Substitutions in a minibinder against a Zn-ribbon OB-fold protein

The target is a Zn-ribbon domain-containing OB-fold protein from Salinadaptatus halalkaliphilus, or possibly one domain of it.

Target sequence: MMEAASDPFWDALEDDRFLLPSCEDCGEAFFPPSRACPHCHATDIEWLESEGVGTLYAFTRQHRTAPGVPSPNVLGIVELEDGPRLLAQFASEYDDLEIGATVTLQTREYAGTVDRGRLEGRPFFEARLRD

Starting design, 73 residues: GRRITVDLLFRPAAPPDVPRRATVTYTVDDLAALRDARIERIEADGDIEETRRFARYLIRQTRLALAFPRGEN

Backbone model:
């Protein structure tokens, strides 16, 4: 049975845990999961437990594009303390965000419109400002 | 195609280390996958080429984030 490279991440998310793939050859953690390290291309991938804490590296909001078009969510690039950067939807308002703020990941129910295929019914995650 | 305009803030690569603001307009042929994204306009308070590179990076990260909920990694 073939398993997707991201299965450990989704399994841990069910328990409110965040796992990050980490390359055994070069020591770099990365995101999203893949079968090979994006830095050195080795295939010796282990999983490390992240606290899901990082800093806000960059962020966006959709400016109005047309009348009646729903605004997309606020998105930010989080630089995790574990090393990798990842894009996350934010629970916080755009006007409350600032570069360098401390943020944390948290589990949430998936509320988007994307067909998730085999992941249907499984949780997702988002980011928020930490007090 | 569908038109998307975003406001963004990012940290520049070169000093001074002051956040840069930009408004970027791009088009896609599919909002669900952000396929064939083409940047049409950039309004930036910093370097235009750096902003364009960051905007392309951001679009790529957004495509990955849209695919990840589907288990396509």
């Amino acid at each position: 049975m073939m398993e997707a490279a991201s299965d450990p991440f989704w399994d841990a998310l069910e328990d409110d845990r965040f796992l990050l793939p980490s390359c055994e050859d070069c020591g770099e953690a990365f995101f999203p999961p893949s079968r090979a390290c994006p830095h050195c291309h080795a295939t010796d991938i282990e999983w490390l437990e992240s606290e899901g804490v990082g800093t806000l590296y960059a962020f966006t909001r959709q400016h109005r594009t047309a009348p009646g078009v729903p605004s997309p969510n606020v998105l930010g690039i989080v630089e995790l303390e574990d090393g990798p950067r990842l894009l996350a939807q934010f629970a916080s308002e755009y006007d409350d965000l600032e570069i360098g703020a401390t943020v944390t990941l948290q589990t949430r129910e998936y509320a988007g419109t994307v067909d998730r295929g085999r992941l249907e019914g499984r949780p997702f995650f988002e980011a928020r400002l930490r007090d | 195609g569908r038109r998307i305009t975003v406001d963004l803030l990012f940290r520049p690569a070169a000093p001074p280390d002051v956040p840069r603001r930009a408004t970027v307009t791009y088009t896609v042929d599919d909002l669900a996958a952000l396929r064939d994204a083409r940047i049409e306009r950039i309004e930036a308070d910093g370097d235009i080429e750096e902003t364009r590179r960051f905007a392309r990076y951001l679009i790529r990260q957004t495509r990955l984030a849209l695919a990840f909920p589907r288990g396509e990694n």

The site combines the target strand from Tyr57 to His63, a neighboring surface around Ile77 and Leu87, and a hydrophobic patch around Trp10, Phe31 and Pro32. The binder pairs its first strand with the target strand and lays its helix across the rest. All structures, and all verdicts on whether binding strengthens, weakens or holds, come from computation rather than measurement.

1. F68L. Binder Phe68, in the helix, packs against target Ser6, Phe9, Trp10, Phe31, Pro32 and Pro33. Predicted affinity rises, and this becomes the current lead. Leu68 keeps target Trp10 and Phe31 and reaches Phe124 and Phe125, while binder Leu64 gains target Pro32. A smaller, branched side chain probably fits among these aromatic rings more easily.

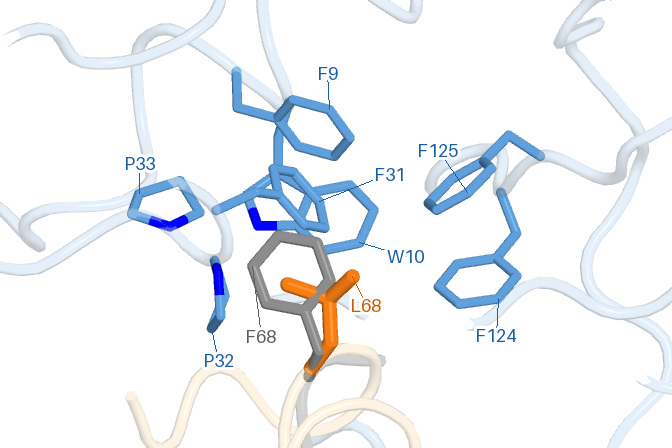
F68L near target Trp10, Phe31 and Phe124, with the old side chain gray, the new one orange and target residues blue. Only one of the repeated predictions is pictured each time, with dashes for its possible hydrogen bonds; the text counts only contacts that most of the models share.

2. V6A/P69L. In the binder, strand residue Val6 touches target Thr60 and Gln62. Helix residue Pro69 touches target Tyr110 and Phe124 and hydrogen-bonds through its backbone to Arg116. The pair is predicted to be beneficial and joins the current lead. Ala6 keeps only Gln62, while Leu69 adds packing on Val114 and Arg116, and binder Leu68 leaves target Phe124 and Phe125. Leucine's longer reach may help, but neither substitution is isolated.

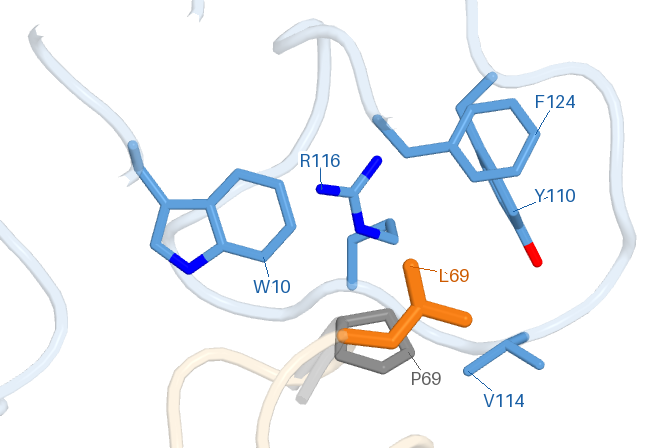
P69L beside target Tyr110, Val114, Arg116 and Phe124.

3. F10W/L31D/F54V. Binder Phe10 grazes target Ala58 and Ile99, binder Leu31 has no lasting contact, and binder Phe54 rests on Ala58. The result is a predicted loss. Binder Trp10 packs on Ala58, but neither Asp31 nor Val54 holds onto the target. The larger ring, the new charge and the lost packing cannot be separated.

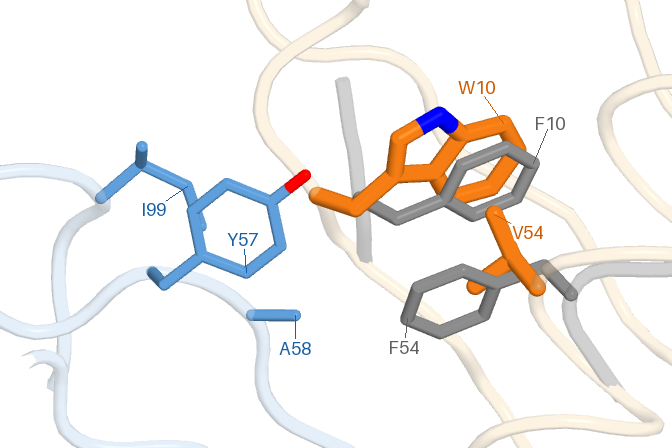
F10W and F54V near target Tyr57, Ala58 and Ile99.

4. L31V. Binder Leu31 sits in a loop without a steady partner on the target. The substitution is predicted to be neutral and is not kept. Val31 also stays clear, which probably explains the indifference.

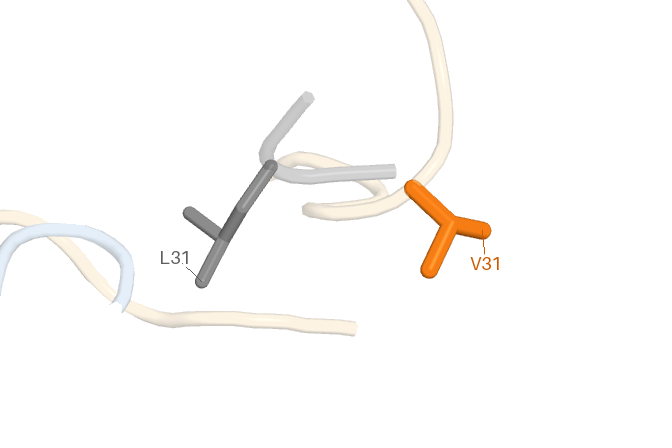
L31V, with the old binder laid onto the new pose and no target residue near enough to draw.

5. D7T/R70L/N73Q. Binder Asp7 forms a salt bridge with target Arg61, binder Arg70 packs on target Val114, and the binder's terminal Asn73 makes backbone hydrogen bonds with target Ala5 and Ser6. Predicted affinity falls. Thr7 preserves strand pairing and hydrogen-bonds to target His63, but lacks the charge for a salt bridge. Leu70 only brushes the target, and Gln73 trades its backbone bonds for packing on target Ala4 and Ala5. Any of these losses could contribute.

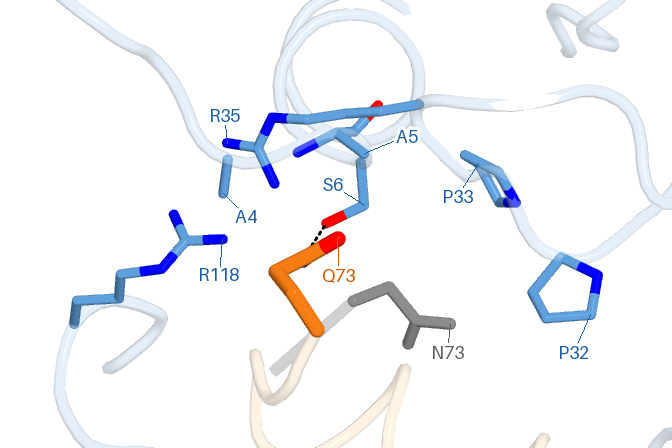
N73Q near target Ala4, Ala5, Ser6 and Pro32.

6. L9A/F10L. Binder Leu9 pairs its backbone with target Phe59 and packs on Phe59 and Ile99, while binder Phe10 lies at the interface margin. Predicted affinity holds steady, and the current lead stays. Ala9 retains those contacts, Leu10 remains marginal, and binder Arg11 gains hydrogen bonds to the target backbone at Leu56 and Tyr57. Position 9 may matter mostly for its backbone.

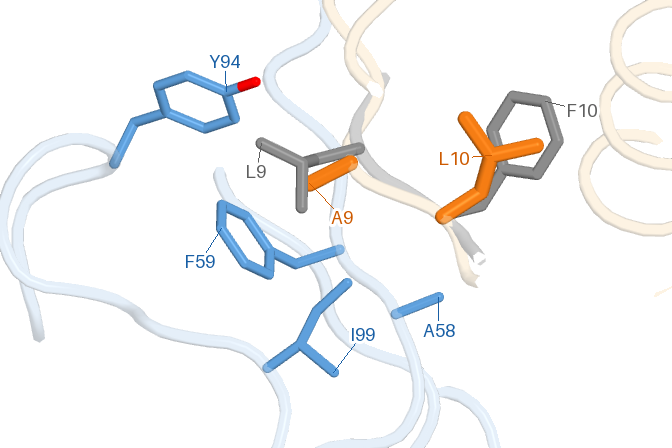
L9A and L10's substitution F10L beside target Ala58, Phe59 and Ile99.

7. F10W/R11K/F54I. Binder Phe10 and Arg11 both skim target Ile99, and binder Phe54 contacts target Ala58. The set is predicted to destabilize the complex. Binder Trp10 packs on Ala58 and Lys11 pairs its backbone with target Tyr57, while Ile54 only grazes Tyr57. F10W again accompanies a predicted loss, though again alongside a smaller residue at 54.

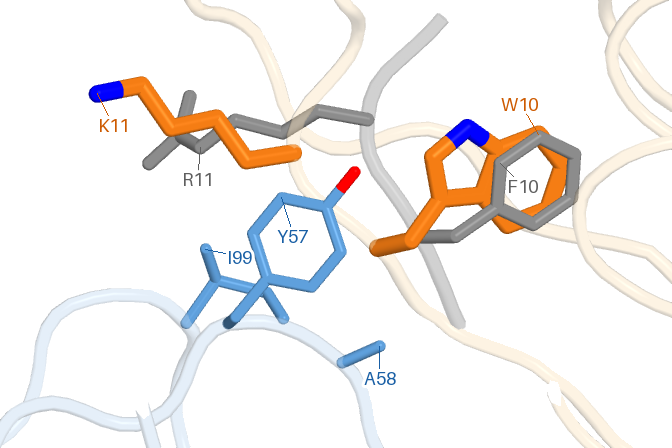
F10W and R11K near target Tyr57, Ala58 and Ile99.

8. R11Y/R21Q/F54M. Binder Arg11 lightly touches target Ile99, Arg21 on the binder's second strand has no steady contact, and binder Phe54 meets target Ala58. This combination is predicted to be deleterious. Tyr11 packs on Ile99 while binder Pro19 loses it, so one contact may simply replace another. Met54 makes only glancing contact, and Gln21 stays clear.

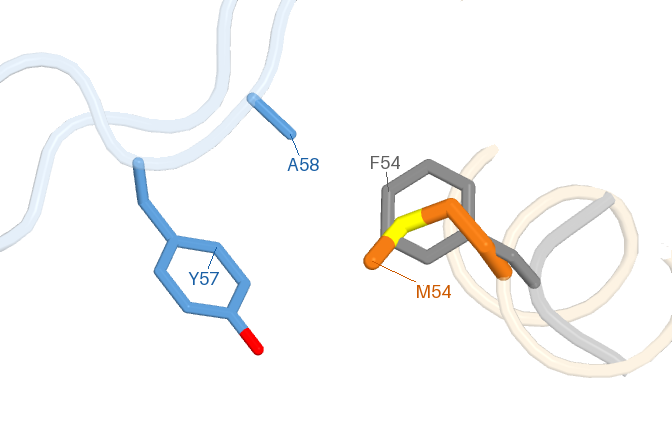
F54M beside target Tyr57 and Ala58.

9. F54W/L64Y. These binder helix positions pack on target Ala58 and Pro32, respectively. Predicted affinity falls sharply, and the binder can no longer be placed with confidence. Two bulkier side chains might crowd the helix off the target, but there are no reliable contacts to support this.

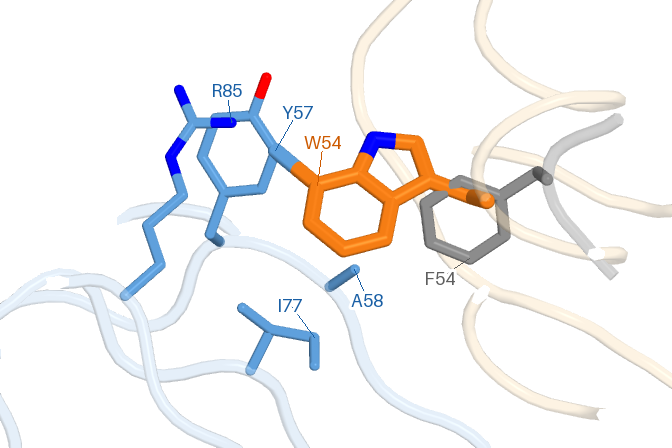
F54W with target Tyr57, Ala58, Ile77 and Arg85.

10. R3F/Y57P/Q61N. Binder Arg3 packs on target Thr65, and binder Tyr57 and Gln61 both on target Ile77. The set is predicted to be tolerated but is not adopted. Phe3 and Asn61 only brush the target, and Pro57 loses contact. Binder Phe54 takes up Ile77 and binder Thr62 reaches target Leu75, which may compensate, even though proline usually disturbs a helix.

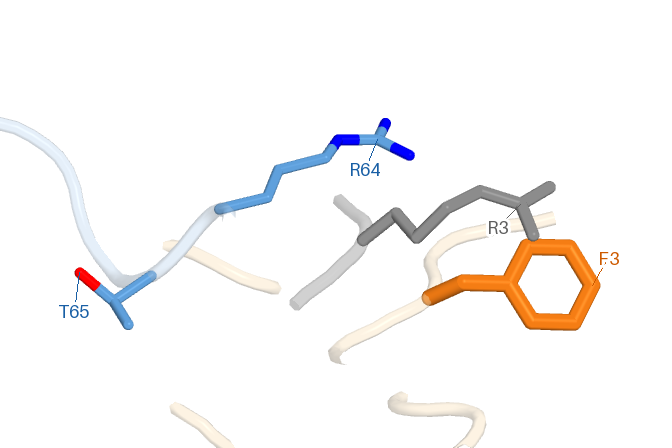
R3F near target Arg64 and Thr65.

11. F10M/R21M. Binder Phe10 is in slight contact with target Ala58 and Ile99, and binder Arg21 has no regular partner. A large predicted loss follows, with no trustworthy model of the complex. Such sparse contacts do not explain it, though an effect on the binder's own fold is possible.

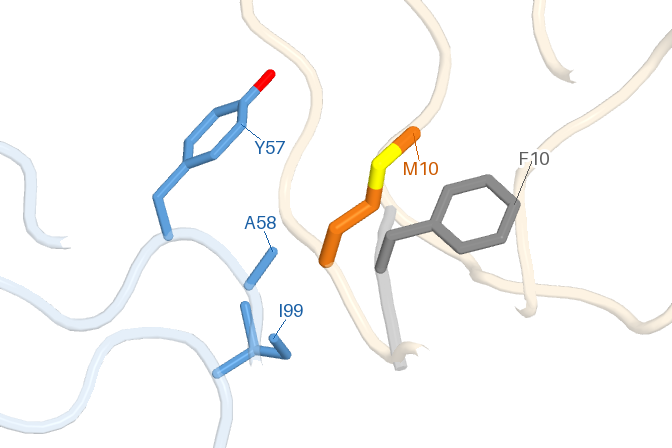
F10M with target Tyr57, Ala58 and Ile99.

12. A6S/N73L. Binder Ala6 packs on target Gln62, and binder Asn73 bonds to the backbone of target Ala5 and Ser6. The pair is predicted to be damaging. Leu73 keeps those bonds and adds packing on target Pro32, while the binder's new Ser6 touches the target strand only lightly. A polar hydroxyl may suit this spot poorly, but position 73 could equally be responsible.

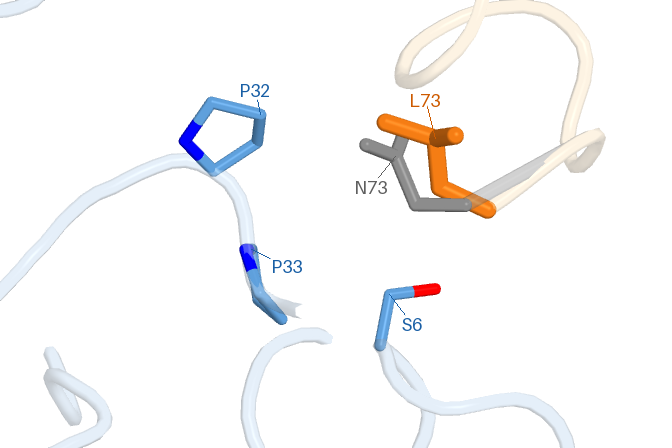
N73L beside target Ser6, Pro32 and Pro33.

13. L69E/R70K. Binder Leu69 lies against target Tyr110, Val114, Arg116 and Phe124, and binder Arg70 against Val114. Predicted affinity is essentially unchanged, so the current lead stands. Glu69 keeps most of the packing and the backbone bond to Arg116, adding a hydrogen bond to Tyr110. Lys70 still covers Val114. The nonpolar stems of charged side chains apparently suffice here.

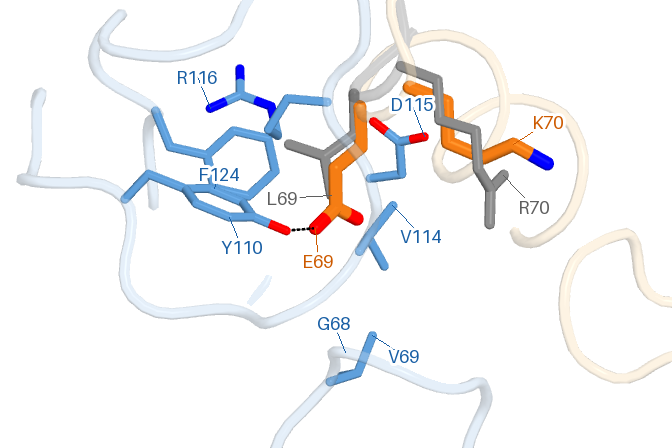
L69E and R70K near target Tyr110, Val114, Arg116 and Phe124.

14. L9E/D17G/T62N. Binder Leu9 contacts target Phe59 and Ile99, binder loop residue Asp17 has no stable contact, and binder Thr62 packs on target Leu87. The three give a predicted gain and enter the current lead. Glu9 and Asn62 keep their predecessors' partners, and Gly17 stays off the target. Binder Leu8 regains target Thr60 and binder Phe54 adds target Tyr57, suggesting a subtle reseating that cannot be credited to one substitution.

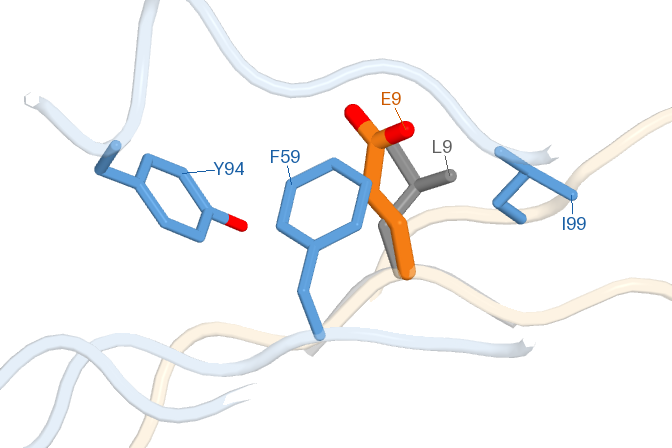
L9E beside target Phe59, Tyr94 and Ile99.

15. Q61V/L68Y. Binder Gln61 now packs on target Leu87, and binder Leu68 on target Trp10 and Phe31. Predicted affinity drops. Val61 keeps Leu87, but Tyr68 holds only Phe31, and binder Asn62 and Arg70 lose their packing. Together with trial 1, this suggests that an aromatic ring fits position 68 less well than leucine, although Q61V may contribute.

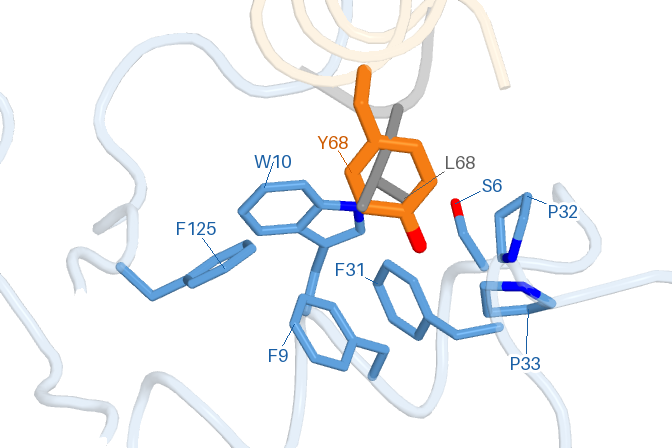
L68Y near target Phe9, Trp10, Phe31 and Pro32.

16. L31I. In the current lead, binder Leu31 touches target Arg64. The exchange is predicted to be neutral and is not carried forward. Ile31 gives up that contact, which therefore seems to contribute little.

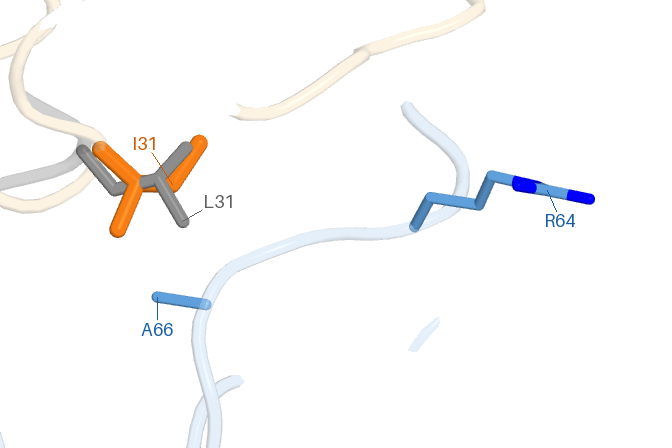
L31I near target Arg64 and Ala66.

17. F54V/N62T. Binder Phe54 packs on target Tyr57 and Ala58, and binder Asn62 on target Leu87. Predicted affinity stays about level, and the current lead remains. Val54 loses contact, while Thr62 hydrogen-bonds to target Gln62. Unless these effects cancel, the ring at 54 is dispensable, so its removal alone is a doubtful explanation for the earlier predicted losses.

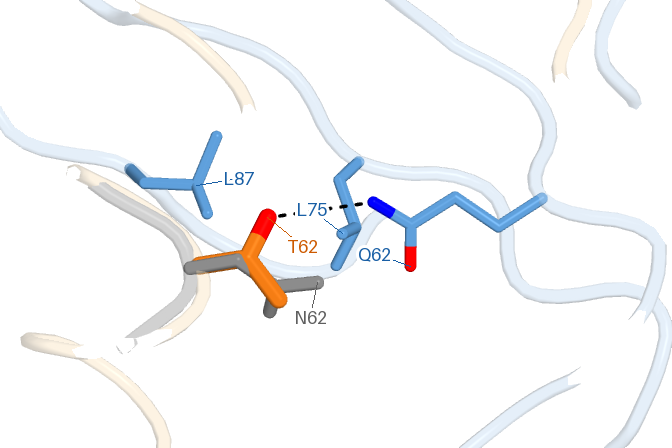
N62T with target Gln62, Leu75 and Leu87.

The best design comes from trial 14 and carries V6A/L9E/D17G/T62N/F68L/P69L. Its modelled interface is confident, and its predicted affinity is far above that of the starting design.

Final design: GRRITADLEFRPAAPPGVPRRATVTYTVDDLAALRDARIERIEADGDIEETRRFARYLIRQNRLALALLRGEN

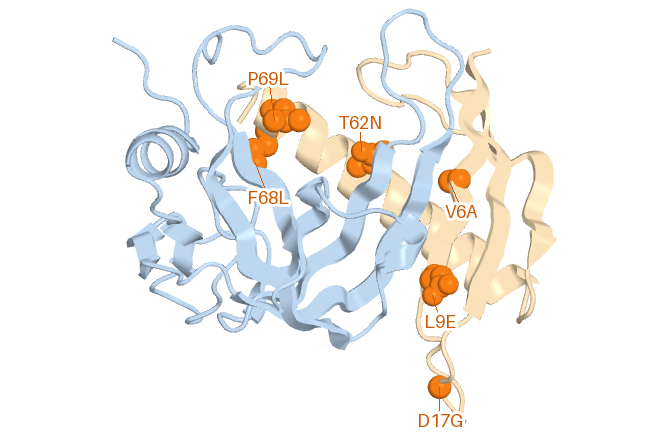
The final complex, with the target pale blue, the binder pale orange and side chains that differ from the start as orange spheres.

The predictions favor a binder whose residues 5, 7 and 9 pair by backbone with target His63, Arg61 and Phe59. Aspartate at 7 adds a salt bridge to Arg61, while position 9 accepts leucine, alanine or glutamate. Along the helix, binder positions 57 and 58 cover target Ile77, positions 61, 62 and 65 cover Leu87, and Leu64 meets Pro32. The clearest preference is leucine over an aromatic ring at 68, against target Trp10 and Phe31. Long side chains at 69 and 70, charged ones included, suit target Val114 and its surroundings, and the binder's tail bonds to target Ala5 and Ser6.

The predictions argue against enlarging binder positions 54 and 64 together, and against combining methionines at 10 and 21. They also suggest caution with tryptophan at 10 and with replacing Ala6 by serine or changing Asp7, Arg21 or Asn73, although each of these was tried only alongside other substitutions.